# Side-chain replacements in a minibinder against PA3033

The target was the glutaredoxin-like domain-containing protein PA3033, from Actinomycetota.

Target sequence: MKIVIYGKPGCHLCDDARAVLERVGAPFEEIDITTDDALHAAYLERIPVIAIDGEEHFEFFVDEAALRALLSKVALDEDRRARSHGG

Starting binder sequence: PSARDMILAKPDDSSYIIGVVMRFVNEAGDDLDEARFLRERLLKNVPGVSQRIINKINARIKKLQ

The predicted pose of the binder on its target:
């Protein structure tokens, strides 16, 4: 499971999203959209965007309870696939 | 109105204002006075905002009139 926050410096909502992920304790990567013209064009009016395994799940506001529920579901699906594949 | 309180707490944060406006639109907000307040603050405090965002709040206001 790979969690990515798309954001930029000086973005208060991005700071709020980071705080939610830190409270949840899930490891995450942050991508500064200002470093790439294509990222900037795609995300500027949508930040923060939270992607999990390359799929976007939240934008602007991140509900902590919804995030916890989603991460639990993703972890269970990964376990199911790993057991089926490794079995 | 909770959107008014949220924007007044962070009046200069463009991403925050856009986020509050888009949540109102996406959740089909039904308070016309709040919709007009959100448009006013979007236009006043986010001078580079795209026409796409402006069109969305304008469309919501028209539905509520």
């Amino acid at each position: 499971m790979k969690i990515v926050i798309y954001g930029k410096p000086g973005c208060h909502l991005c700071d709020d999203a980071r705080a939610v992920l830190e409270r949840v304790g899930a490891p995450f990567e942050e991508i500064d959209i200002t470093t790439d013209d294509a990222l900037h064009a795609a995300y500027l009016e949508r930040i923060p965007v939270i992607a999990i395994d390359g799929e976007e799940h939240f934008e602007f506001f991140v509900d902590e309870a919804a995030l916890r529920a989603l991460l639990s579901k993703v972890a269970l699906d990964e376990d199911r696939r790993a057991r089926s594949h490794g079995g | 109105p909770s959107a008014r309180d949220m924007i007044l707490a962070k009046p200069d944060d463009s991403s925050y204002i856009i986020g509050v406006v888009m949540r109102f639109v996406n959740e089909a907000g039904d308070d016309l006075d709040e919709a007009r307040f959100l448009r006013e603050r979007l236009l006043k405090n986010v001078p580079g905002v795209s026409q796409r965002i402006i069109n969305k709040i304008n469309a919501r206001i028209k539905k509520l009139q």

All structures and outcomes were computed, and none was measured by experiment.

## Round 1: K10Y

Binder K10, in a loop, rested against target H12. For K10Y, predicted binding was higher, and the variant became the running best. Y10 kept the contact, and binder S15 gained one with target I47. An aromatic ring probably offered the histidine a broader surface than the flexible lysine had.

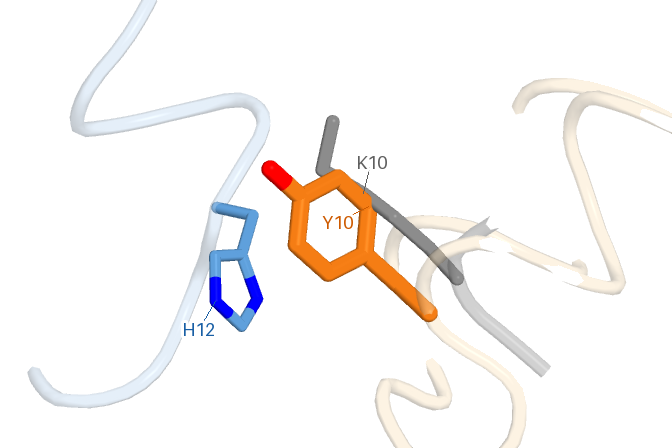
K10Y beside target H12, with the old side chain in gray, the new one in orange and the target's residues in blue. Only one of the repeated predictions is pictured each time, with dashes for its possible hydrogen bonds; the discussion ignores those that don't recur across predictions.

## Round 2: Y10N+G19A+R23N

Binder Y10 lay against target H12; in helix 2, G19 grazed target L13, F60 and F61, and R23 leaned on F61. These replacements yielded a looser predicted binder and were set aside. N10 touched and hydrogen-bonded to H12, A19 met both phenylalanines, and N23 still reached F61. The added contacts may not have repaid the loss of the tyrosine ring or the long arginine chain.

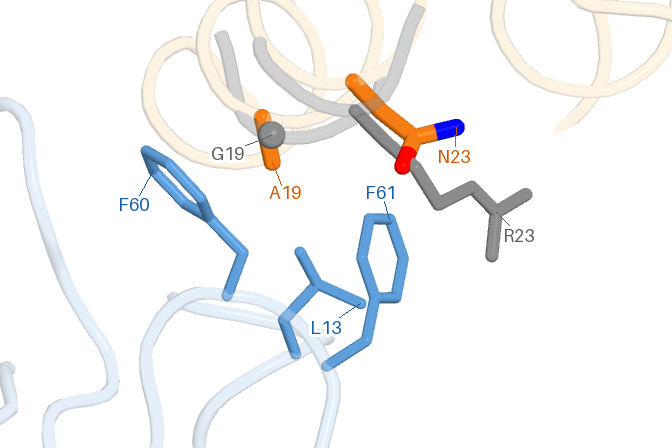
G19A and R23N with target L13, F60 and F61.

## Round 3: D13G+G19R+I53V

Binder loop residue D13 hydrogen-bonded to the backbone and side chain of target H12. G19 faced the target's hydrophobic patch of L13, F60 and F61, and I53, in helix 4, touched target E45. Relative to the running best, predicted binding deteriorated sharply. The variant could not be placed reliably on the target. Lost hydrogen bonds and a bulky, charged arginine against the patch were both plausible causes.

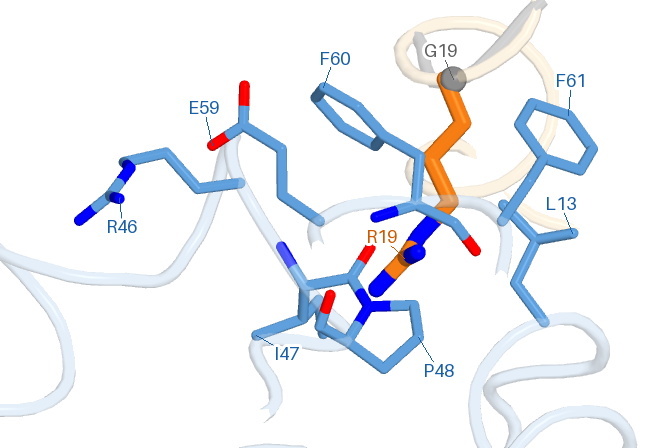
G19R laid onto the earlier design's pose, among target residues including L13, I47, F60 and F61.

## Round 4: Y10R+A28L+K62A

Binder Y10 contacted target H12, whereas A28, in a loop, and K62, in helix 4, had no lasting target contact. With these replacements, the binder was expected to bind less tightly. R10 still met H12, but binder D13 lost its bond to that histidine's side chain and binder S15 left target I47. This suggested that the tyrosine helped seat its neighbours, although the other replacements could have contributed.

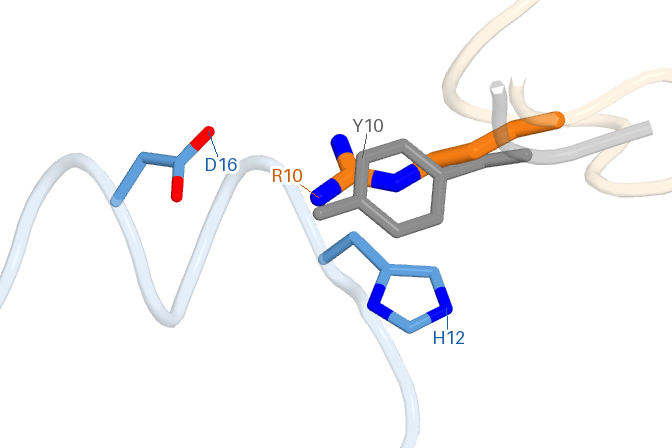
Y10R with target H12 and D16.

## Round 5: Y10N

Binder Y10, which lay against target H12, was next replaced alone. For Y10N, modelled binding was much lower. N10 only brushed the histidine, without the hydrogen bond seen in round 2. The short amide appeared to be a poor substitute for the ring, and the milder loss in round 2 suggested that G19A, R23N or both had partly compensated.

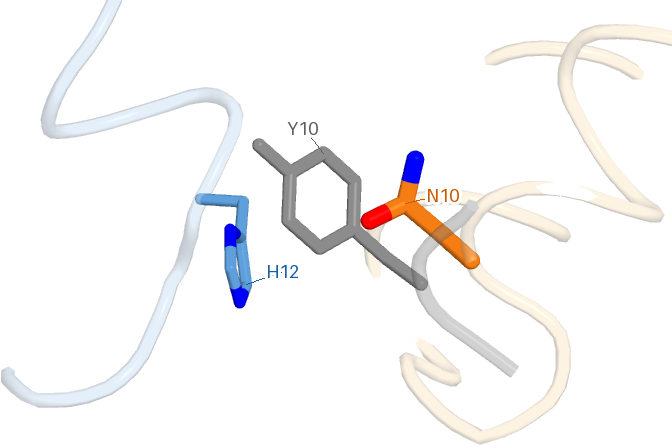
Y10N beside target H12.

## Round 6: S14P+G19A+A28G

Binder S14, early in helix 2, and loop residue A28 made no stable target contact, while G19 skimmed target L13, F60 and F61. Applied together, the replacements yielded a tighter predicted binder, which became the running best. A19 settled against F60 and F61; P14 and G28 did not engage the target. The added methyl group may have filled a small gap, and proline often suits the start of a helix, but no single replacement could be credited.

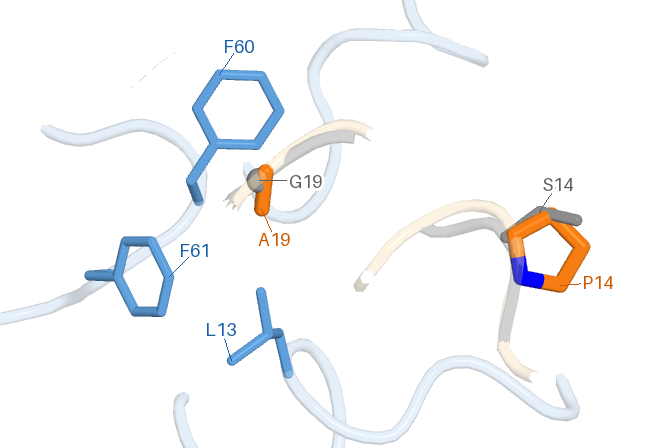
G19A and S14P with target L13, F60 and F61.

## Round 7: N55D

Binder N55, in helix 4, had no persistent partner on the target. Relative to the running best, predicted binding remained essentially unchanged, and the replacement was not retained. D55 found no partner either, which probably explained why the new negative charge mattered so little.

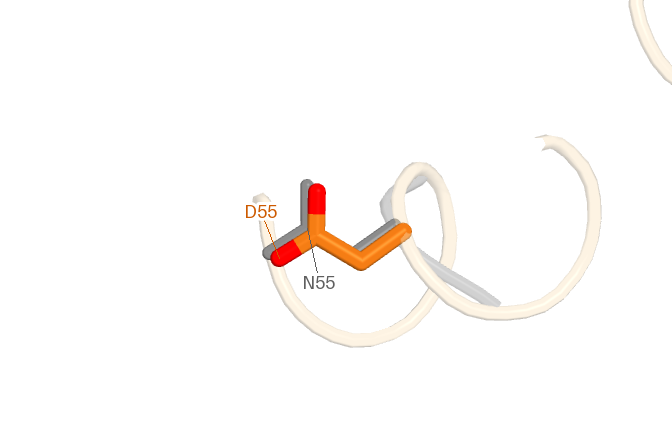
N55D, with no target residue near enough to be drawn.

## Round 8: Y10S+D13Y+A19D

Binder Y10 and D13 held target H12 through packing and hydrogen bonds, respectively, and A19 sat against target F60 and F61. With these replacements, the binder was expected to bind far less tightly. No dependable model of the complex emerged. The side chains holding H12 had both changed, and a carboxylate would be costly to bury against phenylalanines, so any of the three could have been responsible.

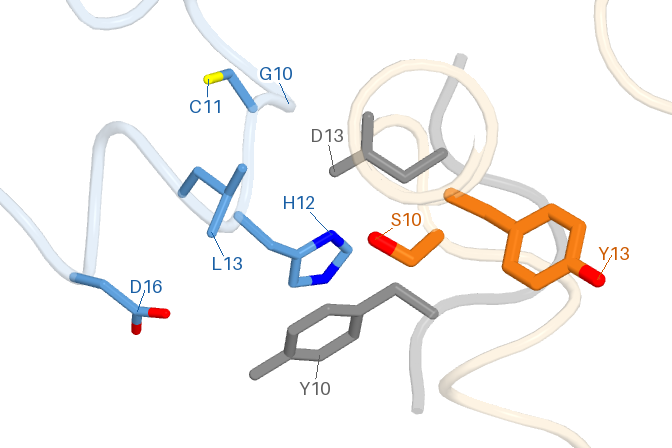
D13Y and Y10S laid onto the earlier design's pose, near target G10, C11, H12, L13 and D16.

## Round 9: V49L

Binder V49, in a loop, made only glancing contact with target E45. For V49L, computed binding was lower. L49 touched E45 just as lightly, so the contacts did not explain the loss. The longer side chain may have disturbed the loop that presented binder S50 to E45.

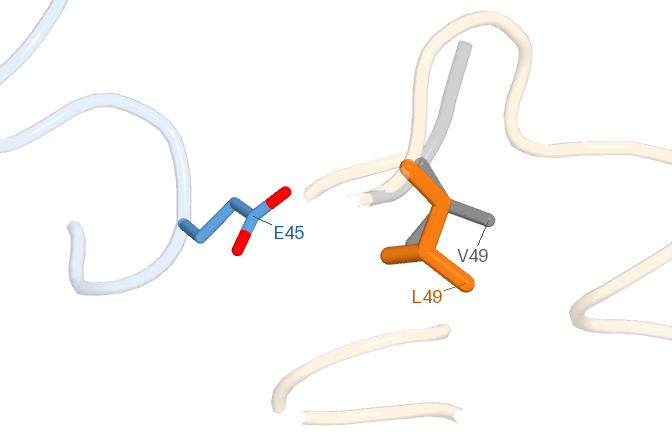
V49L beside target E45.

## Round 10: D13P

Binder D13 was hydrogen-bonded to both the backbone and the side chain of target H12. D13P yielded a much looser predicted binder. P13 kept no stable hold on the target, and binder S15 parted from target I47. Proline's side chain cannot accept hydrogen bonds, and its rigid ring may also have reshaped the loop.

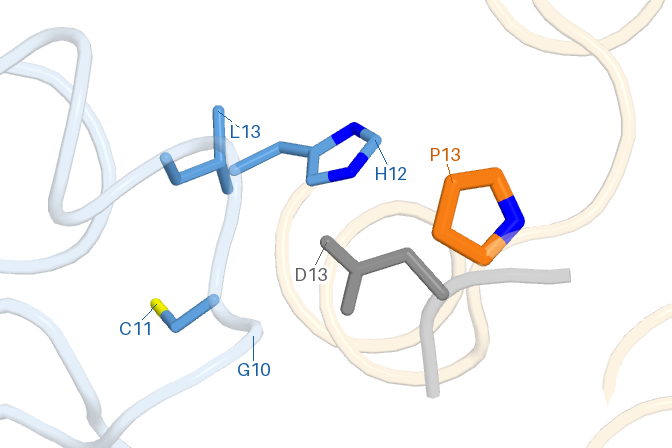
D13P with target G10, C11, H12 and L13.

## Round 11: Y10V+Y16Q+A19G

Binder Y10 touched target H12, Y16 in helix 2 touched target L13, and A19 touched target F60 and F61. Relative to the running best, modelled binding deteriorated greatly.

The binder shifted on the target. V10 disengaged, G19 merely grazed L13, and Q16 lay against target G10 and hydrogen-bonded to its backbone. Binder D13 exchanged its bonds to H12 for a salt bridge with target K8, to which binder S15 also hydrogen-bonded. Target F61 lost binder M6 and gained binder M22. The new contacts apparently could not make up for releasing H12.

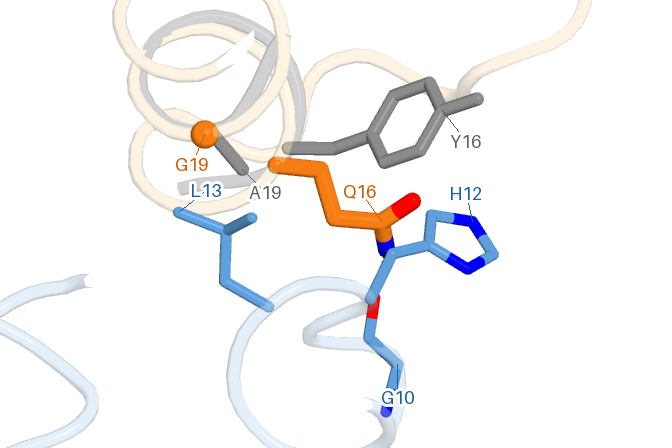
Y16Q and A19G with target G10, H12 and L13, the old binder laid onto the new pose.

## Round 12: I18L+G48R+S50D

All three binder positions bordered target E45. I18, in helix 2, pressed on it and on target F60; in the loop, G48 brushed it and S50 hydrogen-bonded to it through backbone and side chain. With these replacements, the binder was expected to bind much less tightly. Its placement was too uncertain to assign contacts. Repulsion between D50 and E45 was a reasonable explanation, though it was not tested separately.

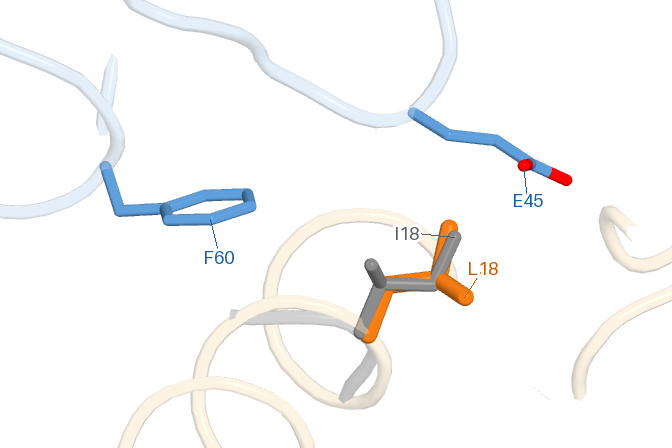
I18L laid onto the earlier design's pose, beside target E45 and F60.

## Round 13: M22K

Binder M22, in helix 2, rested on target F60. For M22K, predicted binding was far lower. K22 still touched F60 and added a hydrogen bond to the backbone of target E45. That bond probably failed to repay the cost of drawing a charged group out of water into a site suited to nonpolar methionine.

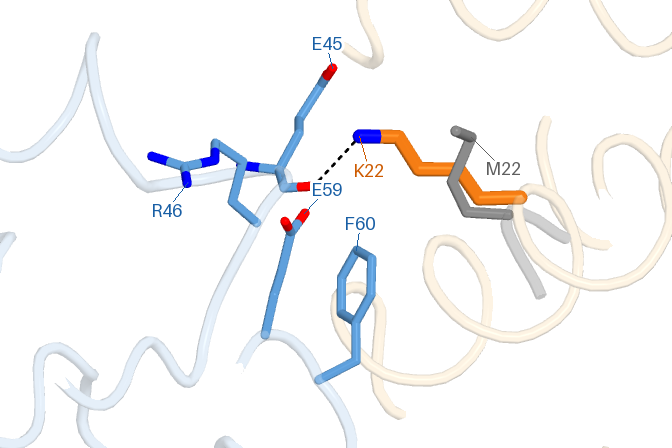
M22K with target E45, R46, E59 and F60.

## Round 14: D13T

Binder D13 linked its loop to target H12 through hydrogen bonds. Applied to this binder, D13T yielded looser predicted binding. T13 made no lasting target contact, although binder Y16 now reached H12. Threonine's short, neutral side chain seemed unable to reproduce the bonds of the carboxylate.

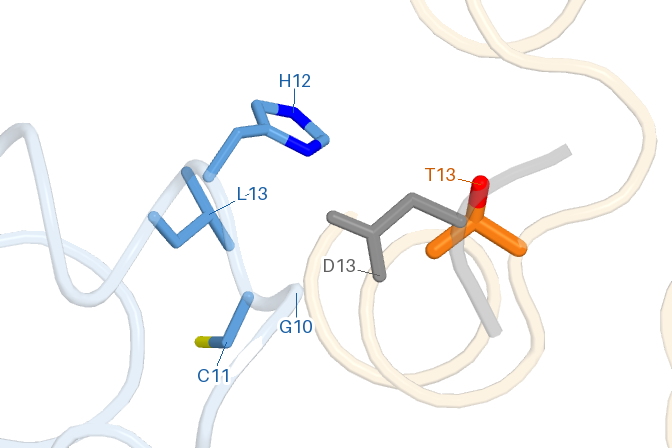
D13T with target G10, C11, H12 and L13.

## Round 15: M6Q+Y10F+A19V

Binder M6, in helix 1, lay on target F61, Y10 on target H12, and A19 on target F60 and F61. Relative to the running best, computed binding deteriorated severely. No trustworthy bound arrangement was found. Since F10 preserved an aromatic ring, crowding by the branched V19 or the polarity of Q6 seemed likelier causes, but their effects could not be separated.

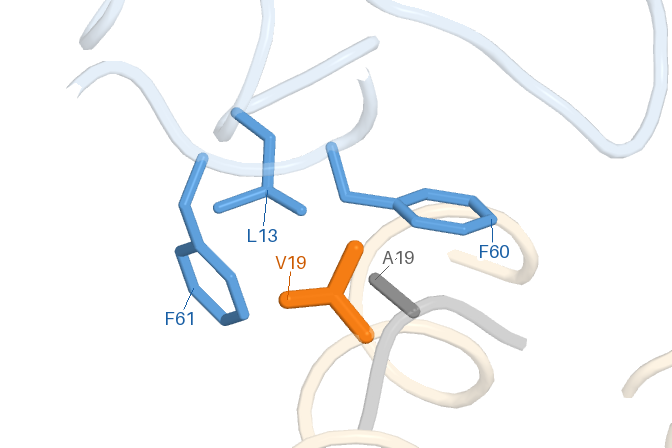
A19V with target L13, F60 and F61.

## Round 16: S15F+A19F+G48V

Binder S15, in helix 2, contacted target I47, A19 met target F60 and F61, and G48 skimmed target E45. With these replacements, the binder was expected to bind far less tightly. The complex could not be modelled with confidence. Each replacement enlarged a small residue facing the target, which may have kept the two surfaces apart.

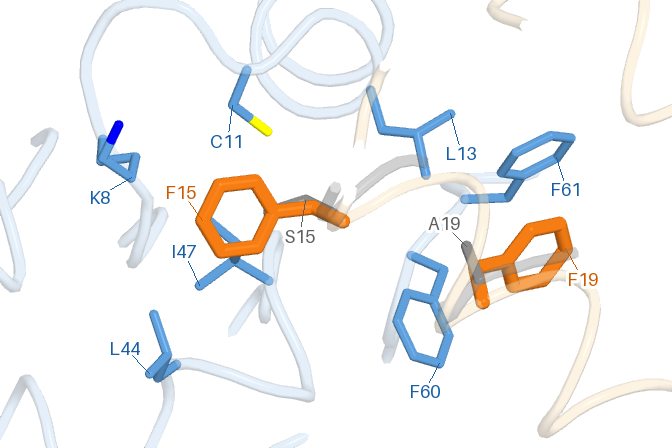
S15F and A19F among target residues including L13, I47, F60 and F61.

## Round 17: D13N

Binder D13 offered a carboxylate for hydrogen bonding to target H12. For D13N, modelled binding was much lower. N13 only grazed target G10 and H12. Because asparagine nearly matches aspartate in size, the result pointed to a need for the negative charge or for both acceptor oxygens.

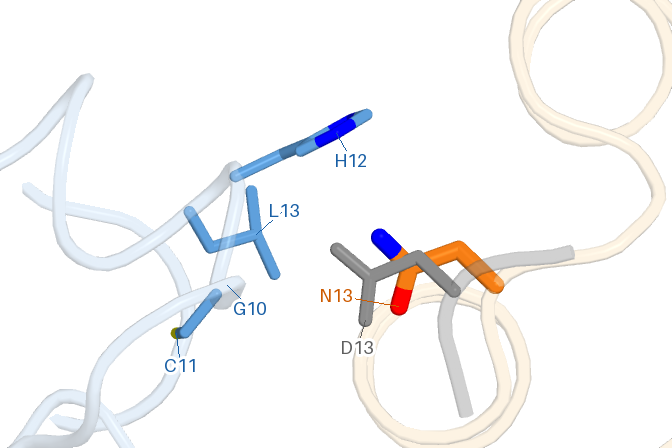
D13N with target G10, C11, H12 and L13.

## Round 18: A19I

Binder A19 placed its methyl group against target F60 and F61. A19I yielded a far looser predicted binder, whose position on the target remained unresolved. Isoleucine's hydrophobicity should suit phenylalanines, so this single replacement suggested that there was too little room for it.

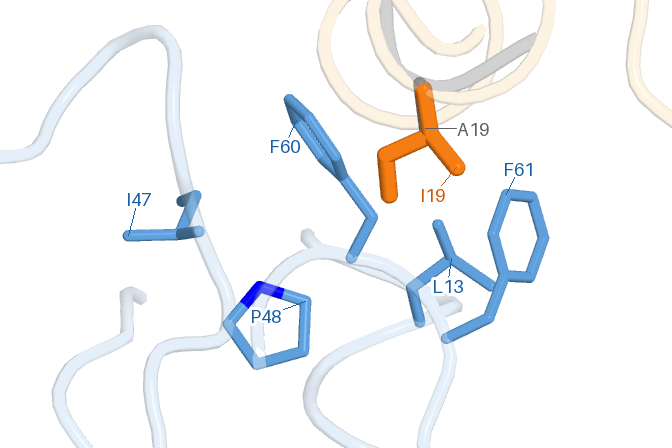
A19I laid onto the earlier design's pose, among target L13, I47, P48, F60 and F61.

## Round 19: Y16H+A19G+R41Y

Binder Y16 leaned on target L13 and A19 on target F60 and F61, while R41, in helix 3, had no stable target contact. Relative to the running best, predicted binding improved greatly, and all three replacements were kept. H16 only brushed L13, G19 lightly touched L13, F60 and F61, and Y41 did not engage the target. These sparser contacts did not explain the gain. Smaller residues may have eased the seating of helix 2, or Y41 may have steadied the binder's fold.

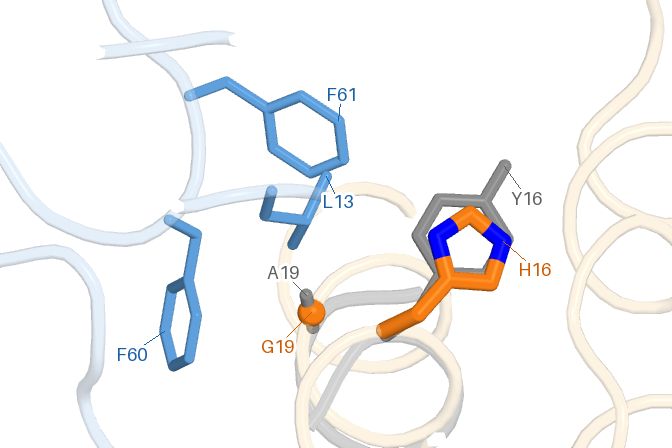
A19G and Y16H with target L13, F60 and F61.

## K10Y+S14P+Y16H+A28G+R41Y

The design from round 19 was the best overall. It was predicted to bind far better than the starting binder, and its interface was modelled with confidence.

Final binder sequence: PSARDMILAYPDDPSHIIGVVMRFVNEGGDDLDEARFLREYLLKNVPGVSQRIINKINARIKKLQ

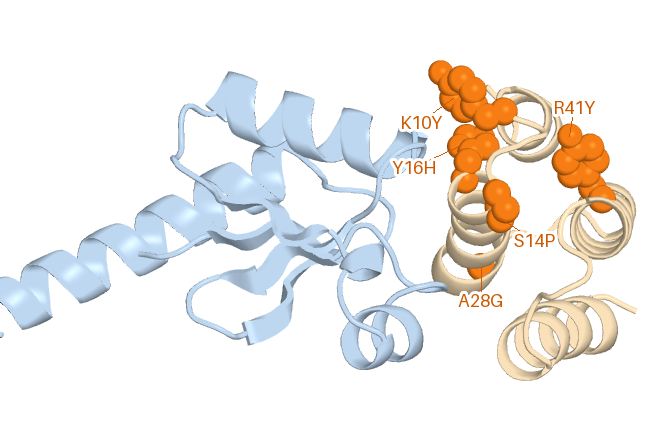
The whole final complex, with the target in pale blue, the binder in pale orange and the side chains that differ from the start as orange spheres.

The predictions favored a binder that engaged three parts of the target. At target H12, they favored tyrosine at binder position 10 for packing and aspartate at position 13 for hydrogen bonding. Asparagine was a poor substitute at either position, as were proline and threonine at 13.

At target F60 and F61, they favored nonpolar contact, supplied by binder M6, I18 and M22 together with the long side chain of R23. Binder position 19 apparently had to stay small: glycine and alanine each appeared in improved designs, whereas every variant with a larger residue there fared far worse. Nearby, the small binder S15 met target I47, and histidine at binder position 16 was favored only as part of a combination.

At target E45, the favored design retained hydrogen bonds from binder S50 and a salt bridge from binder R52. Overall, the predictions argued against removing the carboxylate at binder position 13, adding bulk at 19, placing lysine at 22 or leucine at 49 and, less certainly, setting a negative charge opposite target E45.